Minibinder edits against a CDC48 N-terminal subdomain domain-containing protein

Target sequence: MEIRVGKISEHDTGKGIARLDVQTMSELGLHVNDVLLIESRYGRTGVLLKEPHPYKMKRLLIDDVTRRNAKIDLGENVEIERAEKVVANRAIVAADKWFPIVFKDGFVDDWRQPVLPDALHGHVVCPGDLVEYPLVVIKNSEIWHSLCLIKITEVQPNSQPVLITKDTEIDVITKHTIF

Starting binder sequence: MVKPEELTIEQLKEAIKALKKLREEYKNKKYRAPFGIIFFFKDGSFLNVYTAEESKNPEKFFEKKIKELEKILKEKQ

Folding the sequences together gives this model.
Amino acid sequence: MEIRVGKISEHDTGKGIARLDVQTMSELGLHVNDVLLIESRYGRTGVLLKEPHPYKMKRLLIDDVTRRNAKIDLGENVEIERAEKVVANRAIVAADKWFPIVFKDGFVDDWRQPVLPDALHGHVVCPGDLVEYPLVVIKNSEIWHSLCLIKITEVQPNSQPVLITKDTEIDVITKHTIF
Amino acid sequence: MVKPEELTIEQLKEAIKALKKLREEYKNKKYRAPFGIIFFFKDGSFLNVYTAEESKNPEKFFEKKIKELEKILKEKQ
């Protein structure tokens, strides 16, 4: 089904979720927590469907990073369909090295392993997708509000999309970019 | 990564001060709820103050974390 893309609320941003109008959910037999595949001419991504939005217009509400993953702009149409809910056993992810506060001292790699996996829980992804990770860093009594990007480089099983859970093994690579 | 109980008295005071400052910042500015809050200390250790997914009330979240660290500080003094 083709549907127009709109902007999700600020509260819902960064969660890997989408909201549909009630009518579209009913017509497609979609339920809360269904996995959706979003497909454009140039890309694809996954989202987790949540409670419907209250607007009467037929709209798929998603955040900016989801639009970037699907390679679409606001107001464009996309194809949506229910996808099989496939839980990832493993994901290999890359963290952005251009986080200037943390890279100065070379400590970045050690902290990413214990912190980053939790940021991915509940996200529905395809290989190549980005996930936003809002982070507050305190160093030398200074507070830095930063937005880190995590790239999904590989998933197992090799399905598109996959759901990342607390049971998914996450391997973080910080020394290489696969871009 | 260290646990809060492993921090020195000085590190605990630094963390509490920073959390109080963050509490005031979130009252006055619209930031997205952080997914993590990381303290990097001079000795090379770090503390991850993990934010609960329910960050709808950031003042309540920071108050809880401040109280937890203040309790540990009192136990060390």
């Amino acid at each position: 089904m083709e549907i127009r893309v709109g902007k999700i609320s600020e509260h819902d941003t960064g969660k890997g979720i989408a909201r549909l109008d009630v009518q579209t959910m009913s017509e497609l037999g979609l339920h809360v927590n269904d996995v959706l595949l979003i497909e454009s001419r140039y890309g694809r991504t996954g989202v987790l469907l949540k409670e419907p939005h209250p607007y009467k217009m037929k709209r798929l509400l998603i955040d900016d990073v989801t639009r970037r993953n699907a390679k679409i702009d606001l107001g464009e149409n996309v194809e949506i369909e229910r996808a099989e809910k496939v839980v990832a056993n493993r994901a290999i992810v890359a963290a952005d090295k251009w986080f200037p506060i943390v890279f100065k001292d070379g400590f970045v790699d050690d902290w990413r392993q214990p912190v980053l996996p939790d940021a991915l829980h509940g996200h529905v992804v395809c290989p190549g997708d980005l996930v936003e990770y809002p982070l507050v860093v305190i160093k030398n009594s200074e507070i830095w509000h930063s937005l880190c990007l995590i790239k999904i480089t590989e998933v197992q099983p090799n399905s598109q999309p996959v759901l990342i859970t607390k049971d998914t093994e996450i391997d973080v690579i910080t020394k290489h970019t696969i871009f | 990564m260290v646990k809060p109980e492993e921090l020195t008295i000085e590190q605990l005071k630094e963390a509490i001060k920073a959390l109080k400052k963050l509490r005031e910042e979130y009252k006055n500015k619209k930031y997205r709820a952080p997914f993590g809050i990381i303290f990097f200390f001079k000795d090379g250790s770090f503390l991850n103050v993990y934010t609960a997914e329910e960050s709808k009330n950031p003042e309540k979240f920071f108050e809880k974390k401040i109280k937890e660290l203040e309790k540990i500080l009192k136990e060390k003094q």

All structures here are modeled, so every effect on binding is a prediction rather than a measurement.

Relative to the starting sequence, F35H+F39I is predicted to bind better. In the binder's loop, His35 keeps the phenylalanine's contacts with target Tyr133 and Pro134, gives up Asp118 and Ala119, and reaches Gly14. In the binder's first strand, Ile39 rests on target Ile138 as Phe39 does. A polar ring may suit the loop site, though this mutant cannot separate the edits. Both enter the parent sequence, the best design so far.

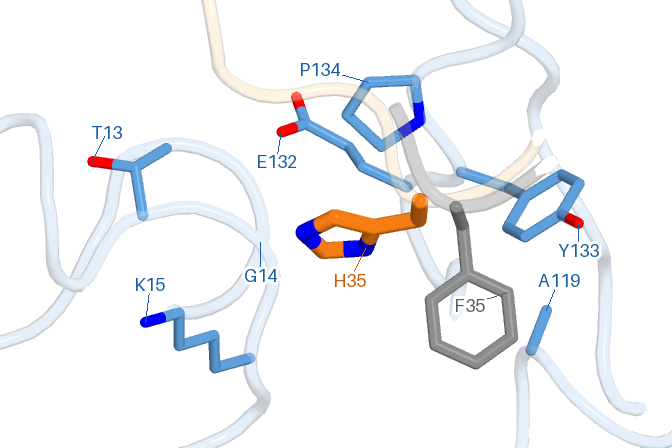
F35H near target Gly14, Ala119, Tyr133 and Pro134, with the old side chain gray, the new one orange and target residues blue. These views use one predicted model apiece and draw its polar contacts as dashes; some don't hold up in repeat predictions, and the text doesn't count them.

All told, the G36A variant is predicted to bind the target more strongly. Binder Gly36, in the first strand, makes backbone hydrogen bonds to target Pro134 and Val136. Alanine keeps the Val136 bond and sets its methyl group against target Tyr133, while binder His35 gains contact with Ala119. The methyl likely fills a small gap and stiffens the backbone. G36A is carried forward.

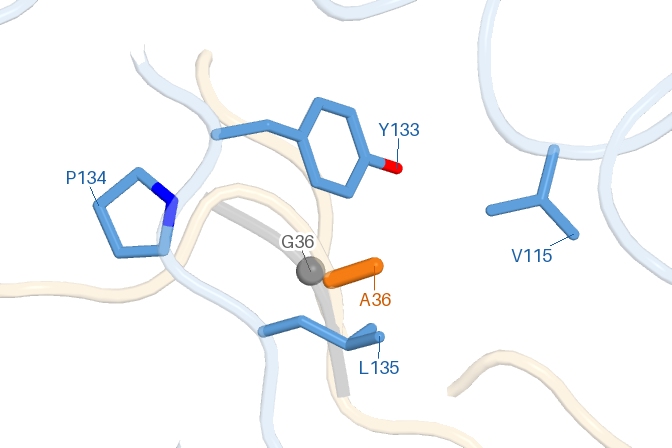
G36A with target Val115, Tyr133, Pro134 and Leu135.

As a variant of the parent sequence, A36I is a much weaker predicted binder. Isoleucine adds target Val115 and Leu135 to the Tyr133 contact, but binder His35 comes off Ala119. Despite the extra contacts, the gap seems to fit a methyl group and not a bulky branched chain. Ala36 stays.

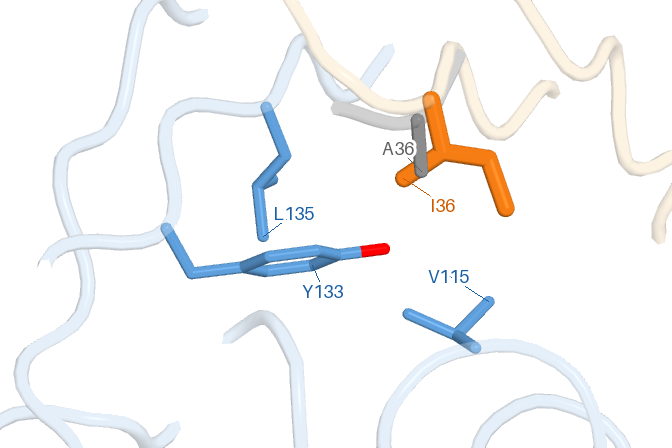
A36I with target Val115, Tyr133 and Leu135.

In the R32K+G44E mutant, the modeled interaction is weakened. Binder Lys32, in the loop, keeps arginine's salt bridge to target Glu132 and adds contact with Pro134. In the second strand, Gly44 grazes target Phe107, whereas Glu44 grazes Lys104. These contacts do not explain the loss, and neither edit is kept.

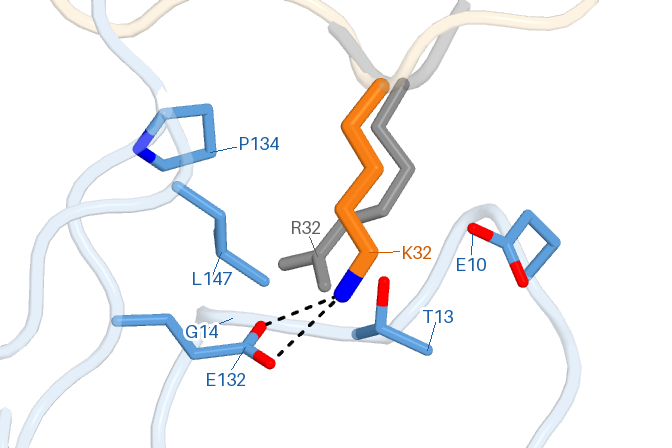
R32K with target Thr13, Glu132 and Pro134.

What H35F is expected to do to binding is reduce it. In the parent sequence, binder His35 hydrogen-bonds to the backbone of target Gly14 and Glu132. Phenylalanine still lies against Ala119, Tyr133 and Pro134 but cannot make those bonds, and binder Ala36 loses Tyr133. This reversal supports a benefit from histidine itself, so it stays.

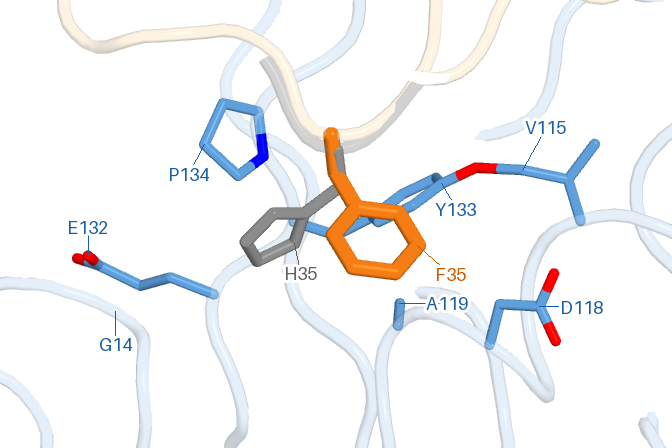
H35F with target Gly14, Ala119, Glu132, Tyr133 and Pro134.

Relative to the parent sequence, F46E is predicted to bind worse. Phe46, in the binder's second strand, covers target Trp111 and Val115, while glutamate finds no lasting partner. Binder Lys21, Glu25 and Ala36 also lose contacts. A carboxylate is presumably a poor match for this hydrophobic patch, and Phe46 is retained.

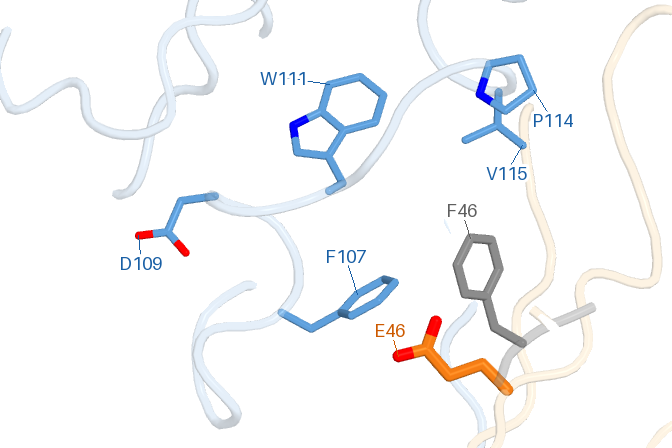
F46E with target Asp109, Trp111 and Val115.

Overall, the R32K+I39P mutant is predicted to bind far more weakly. Lys32 again holds target Glu132 and touches Pro134. Pro39 still meets target Ile138, but binder Glu25 loses Ile143. Proline lacks a backbone NH and may distort the strand between binder Ile38 and Phe40, which both hydrogen-bond to Ile138. That makes it the likelier cause, though it is not tested alone. Both edits are dropped.

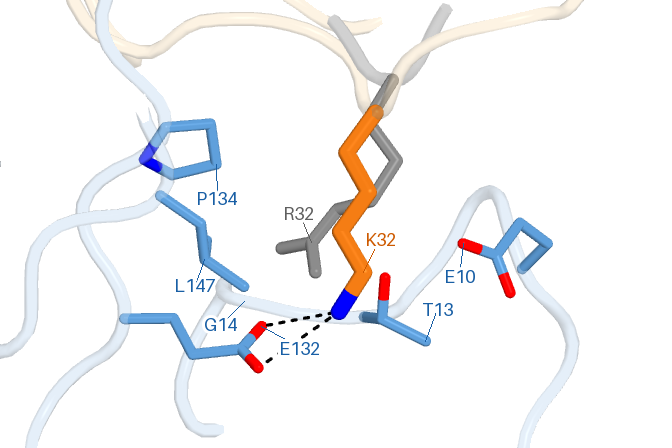
R32K with target Glu10, Glu132 and Pro134.

H35P+E75K is expected to be a much weaker binder than the parent sequence. Pro35 touches target Pro134 and Val136 but loses histidine's hydrogen bonds, including the backbone bond to Pro134, and its packing with Ala119 and Tyr133. Binder Lys21, Glu25 and Tyr31 lose contacts too. Position 75, in the binder's second helix, has no stable contact either way, so suspicion falls on the proline. Neither edit is kept.

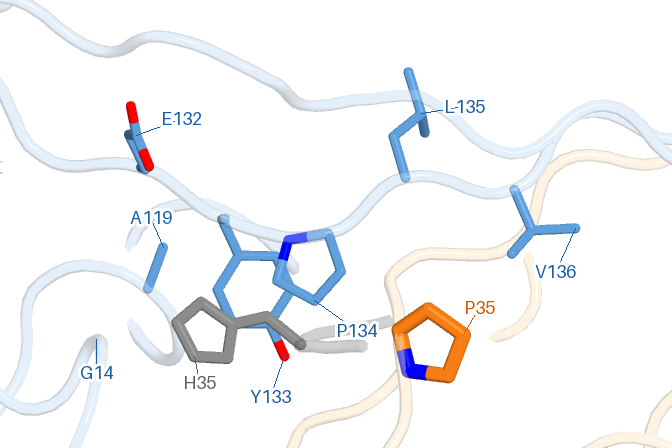
H35P with target Gly14, Glu132, Tyr133, Pro134 and Val136.

With I38F+F40M, the predicted interaction is weakened. Binder Ile38 sits among target Trp111, Val115 and Leu135, of which Phe38 keeps only Leu135. Binder Met40 holds Val137 and Lys139 but loses the phenylalanine's Ile101, Phe107 and Trp111. The backbone bonds survive, suggesting that shape matters here as well as hydrophobicity. The parent sequence is unchanged.

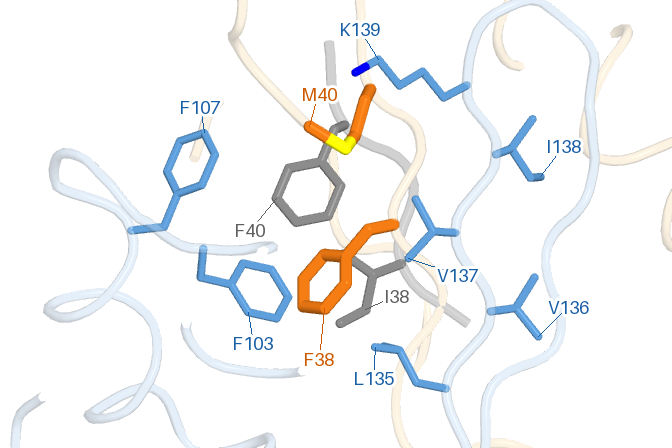
I38F+F40M with target Phe107, Leu135, Val137 and Lys139.

The modeled effect of Y31D is to reduce binding. Tyr31, in the binder's loop, leans on target His145, whereas aspartate only brushes Glu10, a like charge. Binder Arg32 gains a hydrogen bond to target Thr13, but Lys21 and Glu25 in the first helix lose contacts with Ser141 and Ile143. The ring may help seat this side of the binder, and Tyr31 stays.

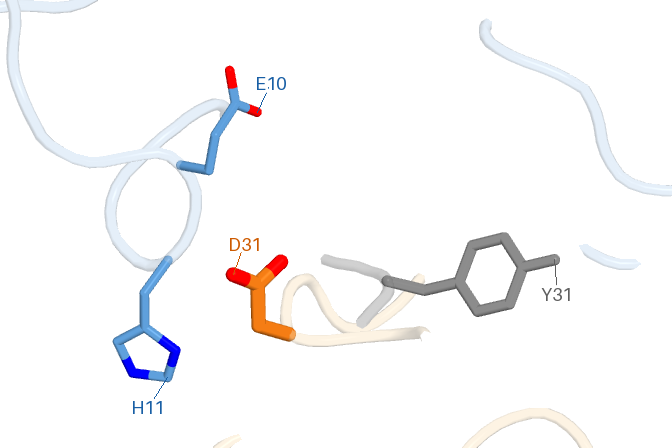
Y31D near target Glu10 and His11, with the old binder laid onto the new pose.

Compared with the parent sequence, I38A is expected to bind much worse. Alanine keeps the backbone bonds to target Val136 and Ile138 but cannot reach Trp111, Val115 or Leu135. Binder Phe40 loses Trp111 and Asn48 loses Val115, although Tyr50 picks up the latter. The short side chain likely leaves a hollow in the hydrophobic core of the interface, and the edit is discarded.

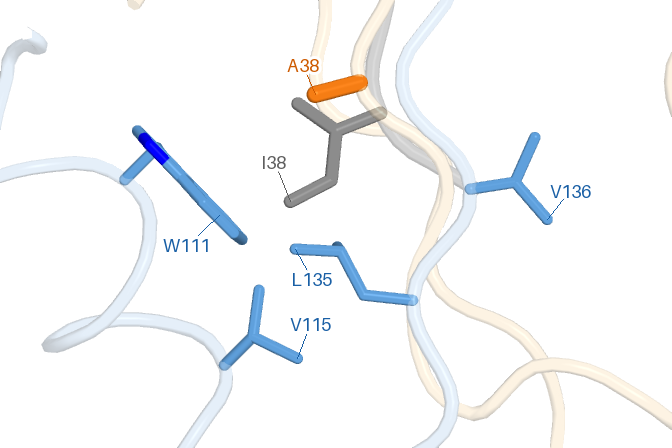
I38A with target Trp111, Val115, Leu135 and Val136.

On balance, the R32K+H35F mutant is predicted to bind more weakly. Lys32 preserves the salt bridge to target Glu132, and Phe35 touches target Gly14 but lacks histidine's hydrogen bonds to Gly14 and Glu132. H35F alone also loses ground, so lysine offers no evident rescue. Both are dropped.

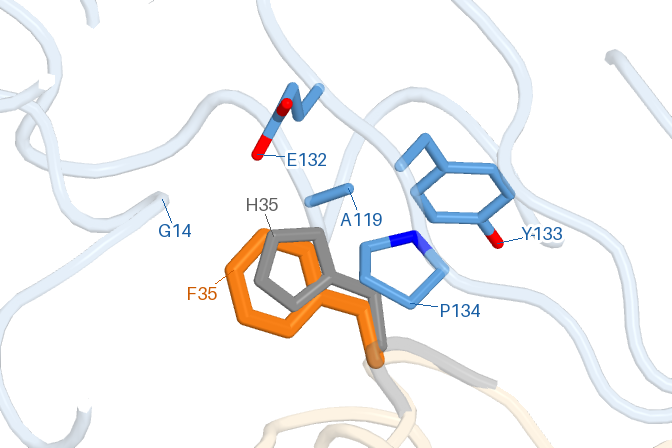
H35F with target Gly14, Glu132, Tyr133 and Pro134.

As a variant of the parent sequence, I37L is a weaker binder in the model. Leucine keeps isoleucine's contact with target Val136 and adds Ile138, while binder Lys21 loses its hydrogen bond to Ser141. The contacts give little explanation, though isoleucine's branching near the backbone generally suits a strand better. Ile37 remains.

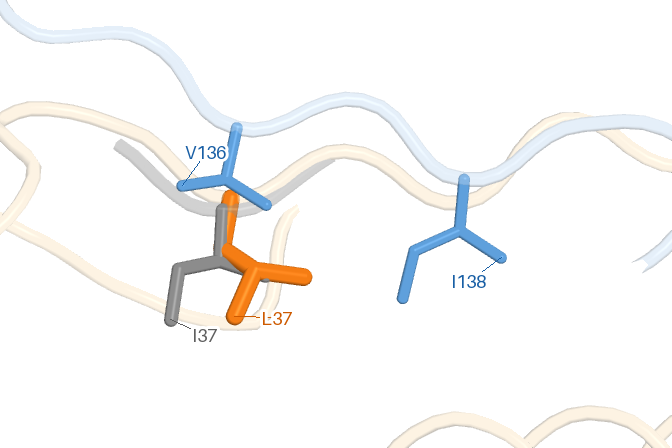
I37L with target Val136 and Ile138.

In the P34W mutant, the computed interaction is greatly weakened. Both side chains touch target Val136, but with tryptophan, binder Tyr26 loses target His145. Proline may hold the binder's loop in a shape that a large ring disturbs, so Pro34 stays.

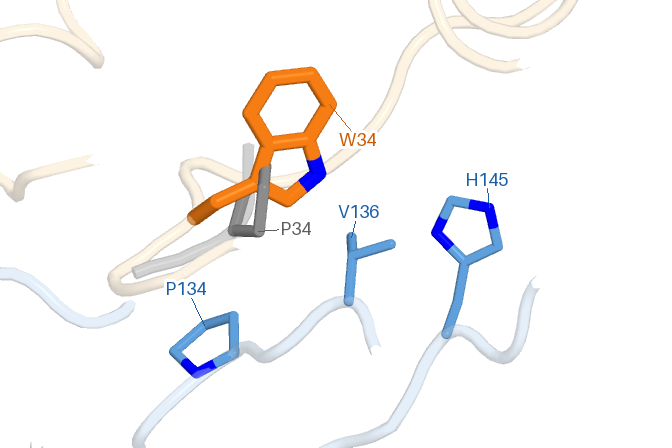
P34W with target Pro134, Val136 and His145.

What F40Y is predicted to do to binding is improve it. Binder Tyr40 keeps target Trp111, Val137 and Lys139, trades Ile101 and Phe107 for Val108, and hydrogen-bonds to the backbone of Asp109. Binder Gly44 also gains a backbone bond to Asp109, while Ile38 loses Leu135. The added hydroxyl appears to secure this target loop while the ring stays packed. F40Y is carried forward.

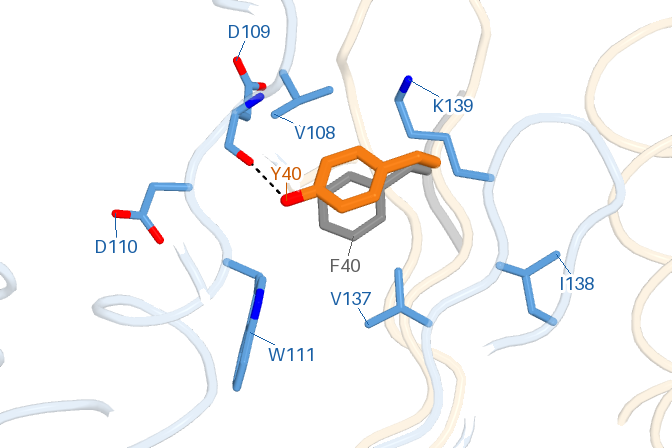
F40Y with target Val108, Asp109, Trp111, Val137 and Lys139.

The best design overall carries F35H+G36A+F39I+F40Y. It is predicted to bind far better than the start, with a confidently modeled interface.

Final binder sequence: MVKPEELTIEQLKEAIKALKKLREEYKNKKYRAPHAIIIYFKDGSFLNVYTAEESKNPEKFFEKKIKELEKILKEKQ

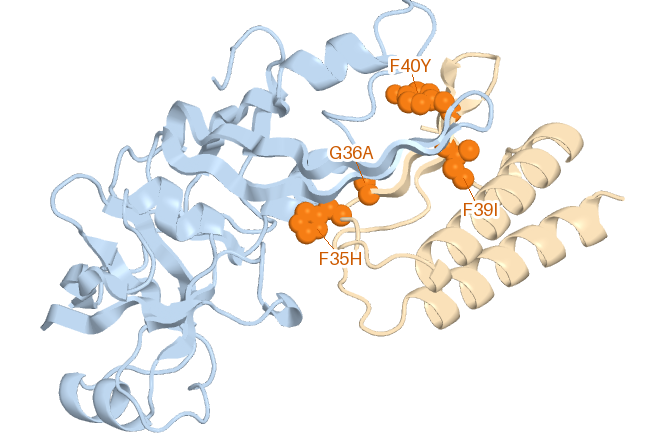
The final complex, with the target pale blue, the binder pale orange and side chains that differ from the start as orange spheres.

The predictions favor a binder whose residues 35 to 40 pair backbone to backbone with the target strand from Pro134 to Ile138. Binder Ile38 and Phe46 supply hydrophobic cover for target Trp111 and Val115, and position 40 does best with an aromatic ring whose hydroxyl reaches Asp109. Position 36 suits a methyl group against target Tyr133, and isoleucines at 37 and 39 lie on target Val136 and Ile138. Histidine is preferred at 35, although its side-chain hydrogen bonds do not show in the final model. In the binder's loop, the favored designs keep Tyr31 on target His145, Arg32 on Glu132 and Pro34 on Val136. The predictions argue against bulk at 34 or 36, a small residue at 38 and acids at 31 or 46. Proline at 35 or 39 also looks best avoided, though each is seen only alongside another edit.